On RlpA, a bacterial endolytic peptidoglycan transglycosylase, the surface this minibinder covers is a patchwork of loops and strands, with a little helix as well. It offers plenty of positively charged side chains, some aromatic rings and stretches of exposed backbone.

The target sequence: MRIALTLLASLLLGACASQDVVDPQGYRAEGQASWYGAKHHGRKTASGERFDQNALTAAHRQLPFGTRVKVTNLRNGKQVAVRINDRGPYSRGRLIDVSRAAAEQLDMLRQGVAPVRIEALDD

The starting binder, 88 residues long: GIRSQIRLIEMEIAMKEEVKAIKAEAERELAEAKRAGASKEEIEEIEDHIDMLQKNIETNEDRLEIFFRNLRELIEMYLRGGGPELLE

Here is the predicted structure of the unmutated complex.
């Protein structure tokens, strides 16, 4: 009985934590961003759309494709809105990978990474 | 500075190795699924995940190239007489 309850609780907690897609309403998170290199341009994304390094798009592990998010570079305060069209990144601590165009607007191209806050837009 | 850039490199290498380990586990899961006669859909899902992990590893490598270039530039500035703040 106690082992079964523990396993059930673990499965329920795991299911909540491991959902492939999360509700974007009110979604907010902080973490590290990086950006896709040019060698990814034209490759198929998880959404089926081809990656265009000049479009304002990003990869996220759980937000629905099509979700728009505002990305704020916490180091300099710069912001850009991107549309989620891909999955990943899968490195611990890495929150979002943005396109080159988005990274340019965030002034993070040279650094390669930046601390960011992301907020799902209600539009 | 130079020390903070070295920390970024160390963190990125560790992240890359972690993702490589996750990919290796996913490859073992793929082999088991094939032996167990898993459906085409199950196999494709695992294969797609492995592809995403490989793309992540390539992104880690891209960042390392940037970080090493930046480290080289910082060291050159220091050697040309830049101040001690470059060591930070």
């Amino acid at each position: 009985m106690r082992i079964a309850l523990t396993l059930l609780a673990s499965l329920l907690l795991g299911a909540c934590a491991s959902q492939d897609v999360v509700d974007p309403q009110g979604y907010r998170a902080e973490g590290q961003a990086s950006w896709y290199g040019a060698k990814h341009h034209g490759r198929k994304t998880a959404s089926g759309e081809r990656f265009d390094q000049n479009a304002l798009t990003a990869a996220h592990r759980q937000l629905p494709f099509g979700t728009r998010v505002k990305v704020t570079n916490l180091r300099n305060g710069k912001q850009v809105a991107v549309r989620i069209n891909d999955r990943g990144p899968y490195s611990r601590g890495r929150l979002i990978d943005v396109s080159r165009a988005a990274a340019e607007q965030l002034d993070m191209l040279r650094q390669g990474v930046a601390p960011v806050r992301i907020e799902a837009l209600d539009d | 500075g130079i020390r903070s850039q070295i920390r970024l490199i160390e963190m990125e290498i560790a992240m890359k190795e972690e993702v490589k380990a996750i990919k290796a586990e996913a490859e073992r899961e793929l082999a088991e699924a094939k032996r167990a006669g898993a459906s085409k859909e199950e196999i494709e899902e695992i294969e797609d995940h492995i592809d995403m992990l490989q793309k992540n590893i390539e992104t880690n490598e891209d960042r390392l190239e940037i970080f090493f270039r930046n480290l080289r530039e910082l060291i050159e500035m220091y050697l040309r007489g830049g101040g001690p703040e470059l060591l930070e």

Every structure and outcome here is computed, and none has been measured.

The binder begins with two helices against the target. Helix 1 meets the target loop around Ser91, Arg92 and Arg94, while helix 2 runs from target Tyr90 past Trp35 to Arg110. Each candidate alters the template, meaning the best design so far, and its changes carry forward only if it does better.

## Candidate 1: M15F/E18D

Does binding survive M15F/E18D intact? No, it is predicted to weaken sharply. In helix 1, Met15 rests against target Ser91 and Glu18 forms a salt bridge with target Arg92, but the candidate has no reliable placement. A rigid ring may fit poorly, or the shorter acid may fall short; the pair cannot tell us which.

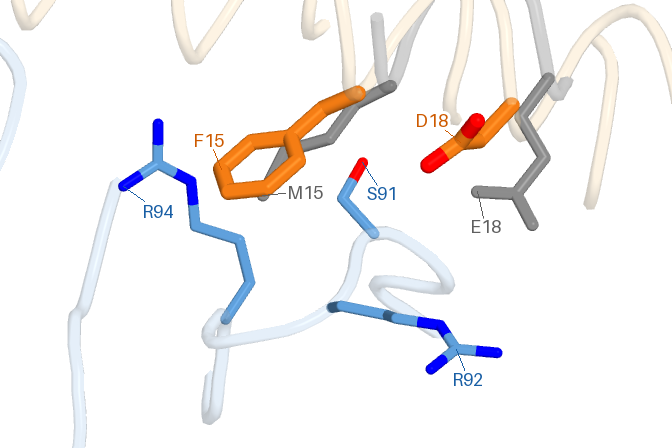
M15F/E18D near target Ser91, Arg92 and Arg94, with old side chains gray, new ones orange and target residues blue. Throughout, dashed lines are the polar contacts of just the one model drawn; the text counts only contacts that most of the models share.

## Candidate 2: K16L/R63K

Should we expect K16L/R63K to leave binding alone or alter it? The prediction is much worse, with no dependable pose. Binder Lys16 has no regular partner, whereas Arg63, in helix 2, lies against target Ser34, Trp35 and Gly112 and hydrogen-bonds to the backbone of the last two. Lysine lacks arginine's forked set of donors, a plausible cause, though K16L may contribute.

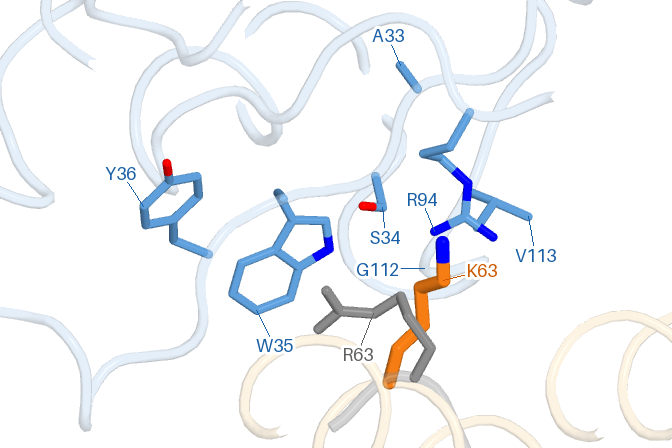
R63K overlaid beside target Ser34, Trp35 and Gly112.

## Candidate 3: H49F

Does H49F push affinity up or down? Down, according to the prediction. His49 in helix 2 only grazes target Tyr90. With phenylalanine there, the binder sits differently and the ring meets target Ser34, Arg94 and Val113. That packing belongs to another arrangement, so it does not simply add to the original interface.

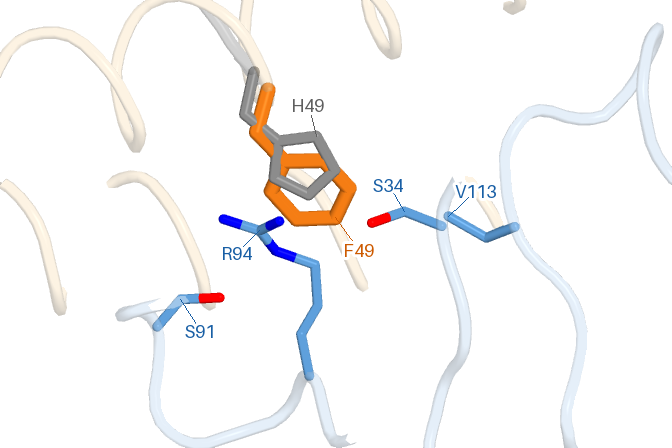
H49F overlaid near target Ser34, Arg94 and Val113.

## Candidate 4: R63S/F67H

Which binds more tightly, R63S/F67H or the template? The template, by a wide predicted margin; the candidate cannot be placed with confidence. Serine is probably too short for binder Arg63's backbone bonds, and histidine is a more polar partner for target Val113 than binder Phe67. Either could be costly.

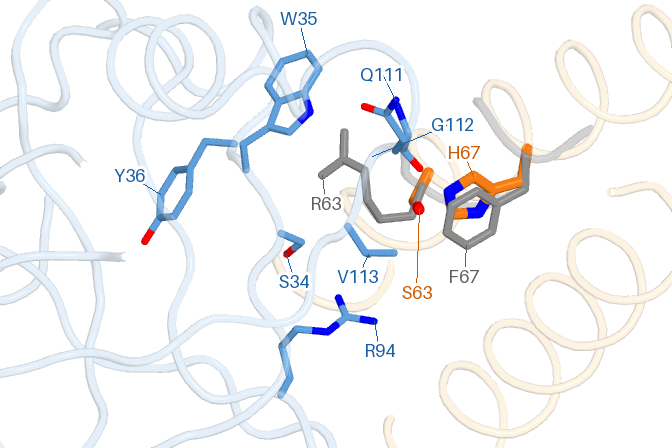
R63S/F67H overlaid beside target Trp35, Gly112 and Val113.

## Candidate 5: N60E/R63K

Is N60E/R63K a better binder than the template? No, it is modelled as a poorer one, with an uncertain pose. Binder Asn60 hydrogen-bonds to target Ser91, and glutamate brings extra length and a charge to that spot. Lysine again replaces Arg63, so two hydrogen-bonding sites change together and neither can take the blame alone.

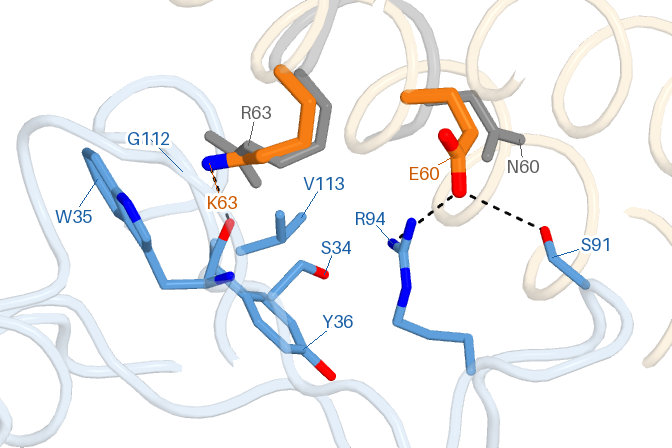
N60E/R63K with target Trp35, Ser91 and Gly112.

## Candidate 6: E12N/R63Y

Does binding hold up under E12N/R63Y? No, computed binding falls steeply and no clear pose emerges. Glu12 in helix 1 pairs with target Arg94, a salt bridge that neutral asparagine cannot make. Meanwhile, tyrosine puts a stiff ring where binder Arg63 reaches for the target backbone. Both may matter.

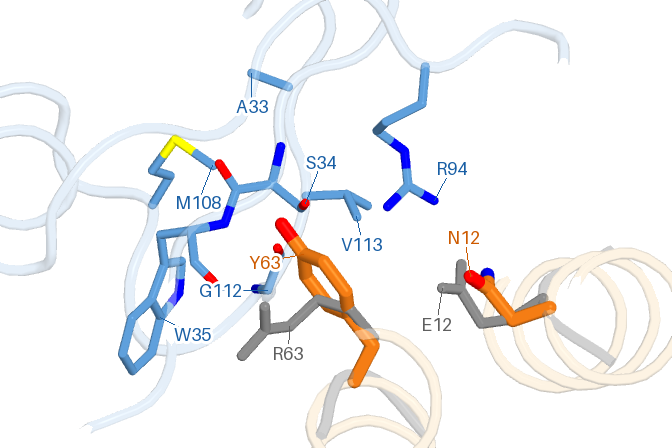
E12N/R63Y overlaid near target Trp35, Arg94 and Gly112.

## Candidate 7: R63T

Will R63T leave binding as it is? No, it is predicted to make it far worse, with no convincing placement. This time binder position 63 changes alone. Short, branched threonine probably cannot span the gap to target Trp35 and Gly112, and it is also less comfortable in a helix.

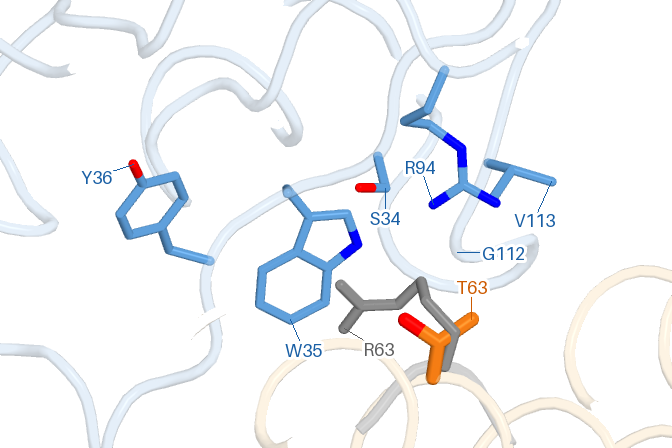
R63T overlaid beside target Ser34, Trp35 and Gly112.

## Candidate 8: D62K

Which way does D62K move affinity? Far down, in the prediction, and the pose becomes unreliable. Asp62 in helix 2 forms a salt bridge with target Lys39. Reversing its charge likely turns attraction into repulsion, on a surface already rich in positive groups.

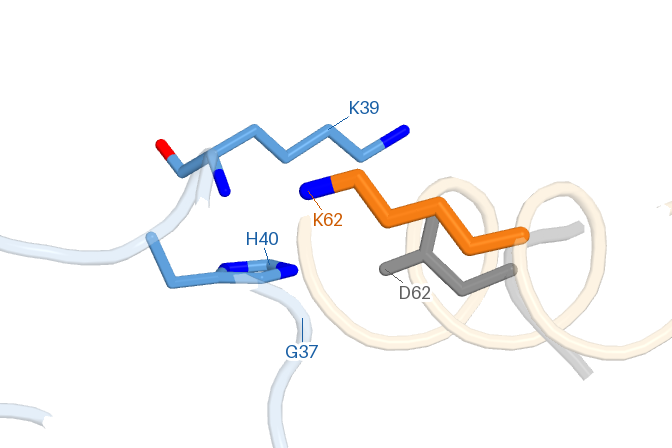
D62K overlaid near target Lys39 and His40.

## Candidate 9: R63W

Between R63W and the template, which holds the target more tightly? The template is predicted to, by a long way. Tryptophan offers a broad hydrophobic face, yet the candidate finds no settled position. Its rigid double ring may not fit where binder Arg63 lies along target Ser34, Trp35 and Gly112.

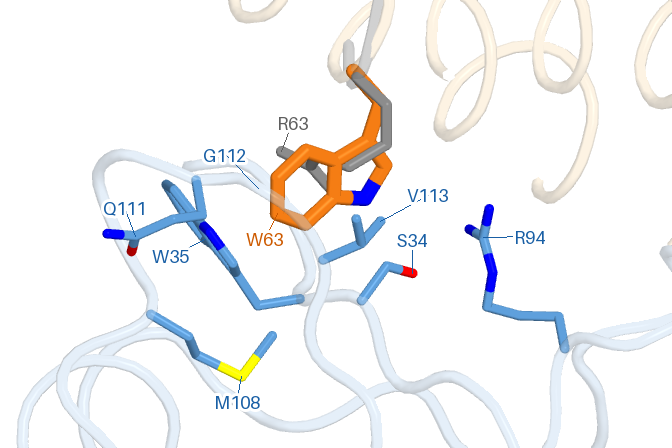
R63W overlaid beside target Ser34, Trp35 and Gly112.

## Candidate 10: E25K

Does E25K make a better binder? Yes, predicted binding improves, and this becomes the template. Neither glutamate nor lysine at this helix 1 position keeps a steady contact with the target, so the contacts do not explain the gain.

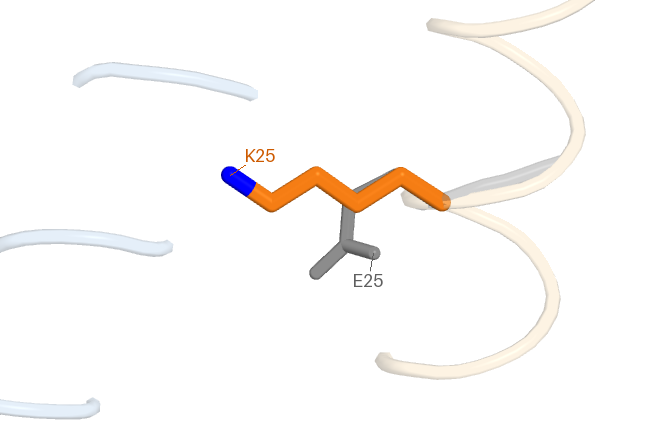
E25K in overlay, with no target residue close enough to draw.

## Candidate 11: H49F

With Lys25 now in the binder, does binding survive H49F? No, it is expected to weaken greatly. In this template, His49 just brushes target Cys16 and Ala17, and the candidate has no trustworthy pose. Such faint contacts offer little explanation for so large a drop.

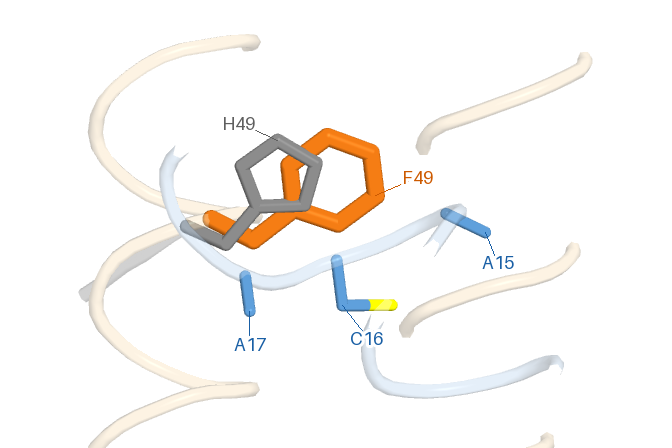
H49F overlaid near target Ala15, Cys16 and Ala17.

## Candidate 12: N56F

Should N56F preserve binding or shift it? It shifts modelled binding for the worse. Asn56 in helix 2 nestles against target Tyr90 and hydrogen-bonds to the backbone of Tyr90 and Ser91, as well as the Ser91 side chain. A phenyl ring cannot make those bonds, which may be why the binder moves, bringing Phe56 against target Glu30, Gly31, Leu74 and Pro115.

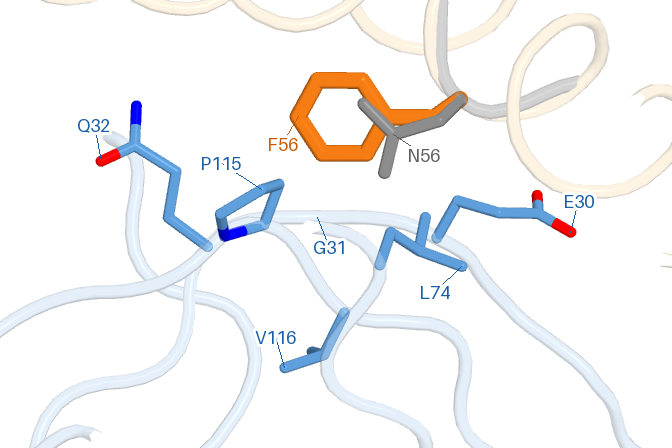
N56F overlaid near target Glu30, Gly31, Leu74 and Pro115.

## Candidate 13: R63Y

Does R63Y on its own raise or lower affinity? It lowers predicted affinity severely, leaving no credible pose. Binder Glu12 is intact this time, so tyrosine is enough to do the damage. As with tryptophan, an aromatic ring seems ill suited to the space beside target Trp35 and Gly112.

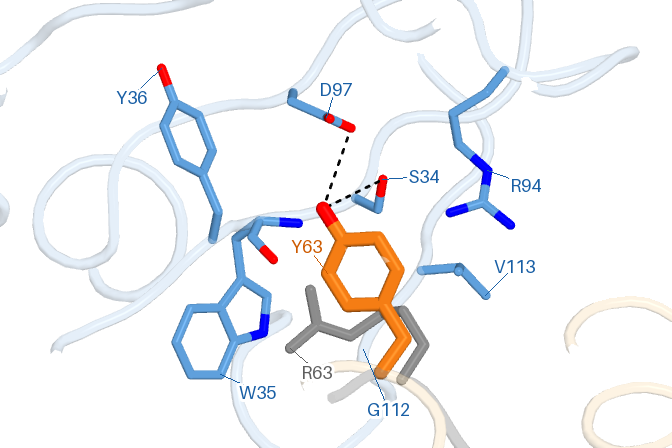
R63Y with target Ser34, Trp35 and Gly112.

## Candidate 14: R63L

Compare R63L with the template: which binds more tightly? R63L is predicted to, and it joins E25K in the template. Leu63 gives up arginine's backbone hydrogen bonds and its contact with target Trp35, fitting instead against target Ser34, Gly112 and Val113. Binder Leu8 also comes to rest on Val113.

Those hydrogen bonds are therefore dispensable in the model. A medium-sized, helix-friendly hydrophobic side chain seems able to compensate through packing, where threonine may be too short and aromatic rings too bulky.

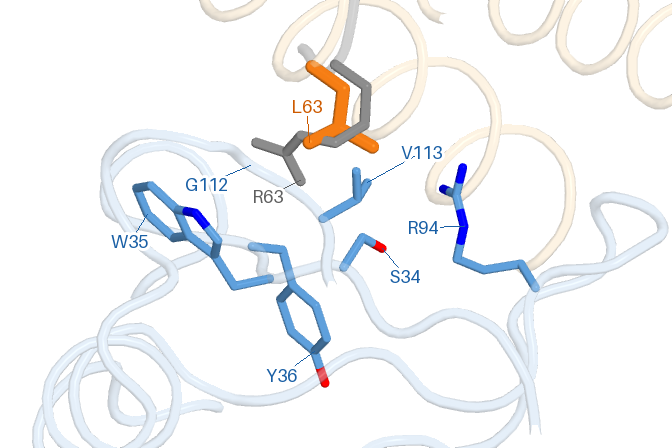
R63L with target Ser34, Trp35, Gly112 and Val113.

## Candidate 15: F67W

Is F67W an improvement on the template? No, it is computed to bind far more poorly. In helix 2, Trp67 keeps phenylalanine's contact with target Val113 and adds a hydrogen bond to the backbone of target Gln111. However, binder Leu8, His49 and Leu63 lose their packing against target Val113, Tyr90 and Ser34, respectively. The larger ring may lever the rest of the interface out of place.

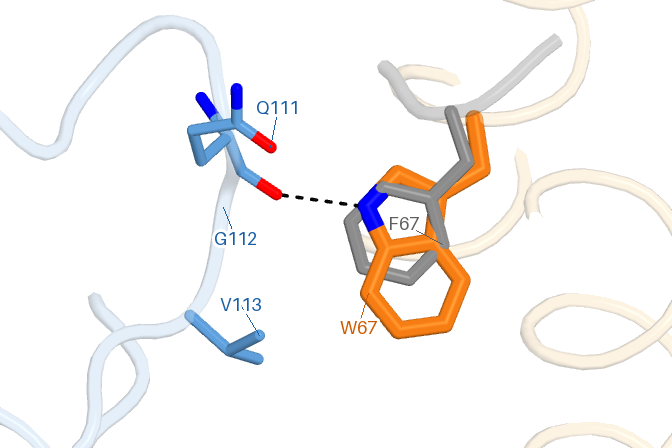
F67W with target Gln111, Gly112 and Val113.

## Candidate 16: T59H/I66Y

Does binding come through T59H/I66Y intact? No, it weakens in the prediction, although both helix 2 positions gain contacts. Where Thr59 only skims the surface, His59 hydrogen-bonds to target Ser34 and meets Tyr36 and Asp97. Tyr66 trades isoleucine's contact with target Trp35 for packing and backbone bonds at Leu109 and Arg110, while still touching Gly112.

Binder Glu65 also gains a salt bridge to target Lys39. But binder Lys55 loses its bond to the target Lys44 backbone, and binder Asp62 and Leu63 stop packing against target Lys39 and Val113. The losses apparently outweigh the gains, though neither change can be singled out.

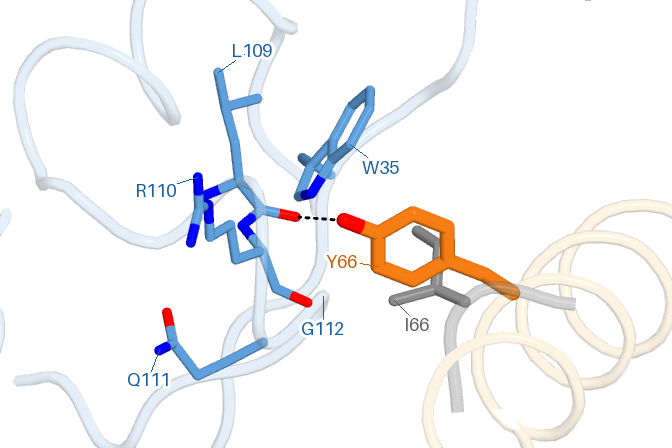
I66Y with target Trp35, Leu109, Arg110 and Gly112.

## Candidate 17: L63E

Would L63E leave binding untouched or alter it? Predicted binding gets much worse, and the binder's placement becomes uncertain. Binder Leu63 lies against target Ser34, Gly112 and Val113. Glutamate would probably bury a negative charge there, and it cannot donate hydrogen bonds as arginine does.

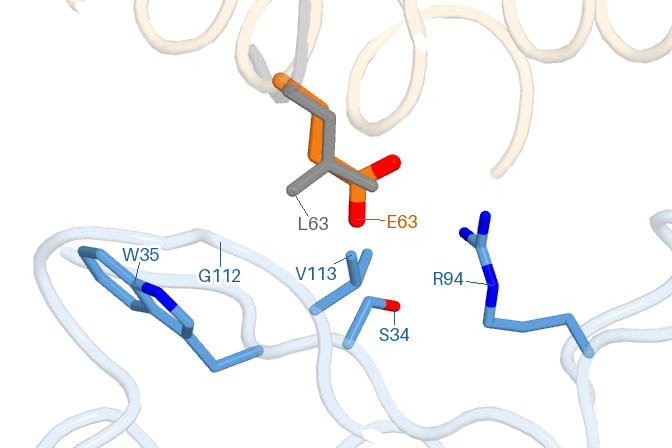
L63E overlaid beside target Ser34, Gly112 and Val113.

## Candidate 18: N56D/N60H

Does N56D/N60H send affinity up or down? Up, by prediction, and both changes enter the template. Binder Asp56 keeps the packing and backbone bond at target Tyr90 and adds contact with Pro89. Both positions give up their hydrogen bonds to target Ser91, and His60 only grazes that residue and Arg94. Asp56 even sits near the like charge of target Asp97.

The compensation may come from helix 1, where Met15 now reaches target Gly93, and Glu18 leans on target Ser91 and bonds to the Arg92 backbone. The credit belongs to the pair, since neither change is tried alone.

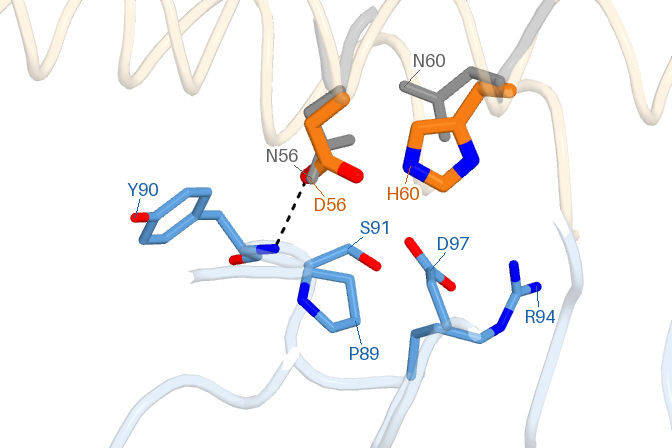
N56D/N60H with target Pro89, Tyr90, Ser91, Arg94 and Asp97.

## Candidate 19: E42K/H49F

Is E42K/H49F a better binder than the template? No, they are predicted to be on par, so the template stays. Binder position 42 has no steady partner either way. His49 now lies against target Cys16, Ala17 and Tyr90; Phe49 keeps only Tyr90, and binder Asp56 loses its packing on that ring. The new tolerance for phenylalanine could reflect E42K or the changes already in the template.

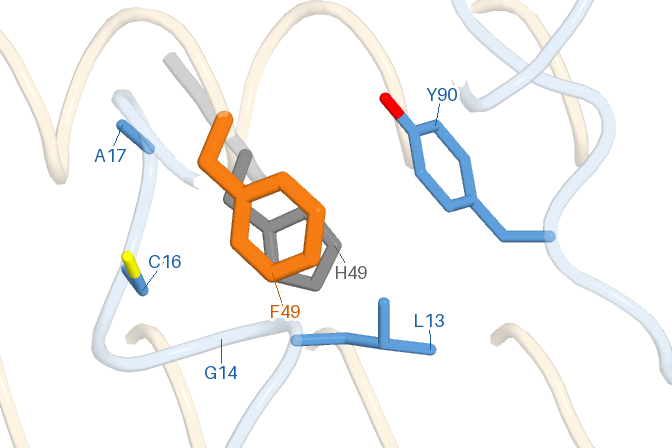
H49F with target Cys16, Ala17 and Tyr90.

## The resulting design

The best design is candidate 18, carrying E25K/N56D/N60H/R63L. It is predicted to bind far better than the starting binder, with a confidently modelled interface.

Its sequence: GIRSQIRLIEMEIAMKEEVKAIKAKAERELAEAKRAGASKEEIEEIEDHIDMLQKDIETHEDLLEIFFRNLRELIEMYLRGGGPELLE

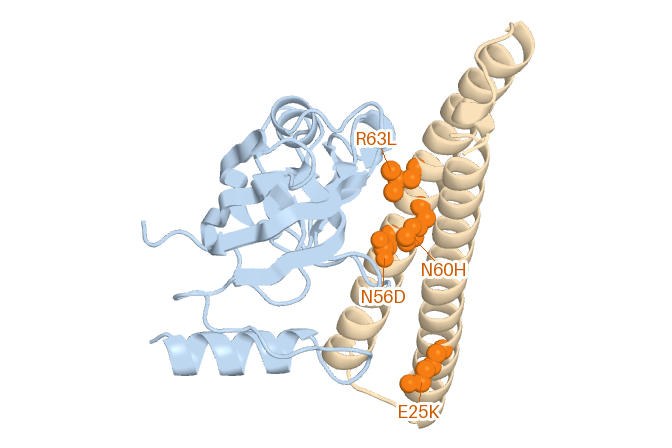
The whole final complex, with the target pale blue, the binder pale orange and the side chains that differ from the start as orange spheres.

## What RlpA asks of a binder

The predictions favor hydrophobic side chains of moderate size around target Ser34, Trp35, Gly112 and Val113, supplied by binder Leu8, Leu63, Ile66 and Phe67. At position 63, leucine does best and arginine is workable, while threonine, tyrosine, tryptophan and glutamate each fare very badly. At position 67, phenylalanine is much preferred to tryptophan.

They also favor acids facing the target's positive charges: binder Glu12, Glu18, Glu58, Asp62 and Glu73 pair with target Arg94, Arg92, Arg43, Lys39 and Arg110, respectively. Only Asp62 is tested alone, and reversing its charge is a change to avoid. Binder Lys55 supplies the opposite pairing, with target Asp86.

Along the target loop from Pro89 to Gly93, the favored design packs with binder Met15, Val19, His49 and Leu53 and keeps a small polar residue at position 56, best as aspartate together with His60. Phenylalanine hurts at 56 and brings no gain at 49. Across this surface, a larger ring that wins local contacts can still lower predicted binding, so judge each change by what happens to the whole interface.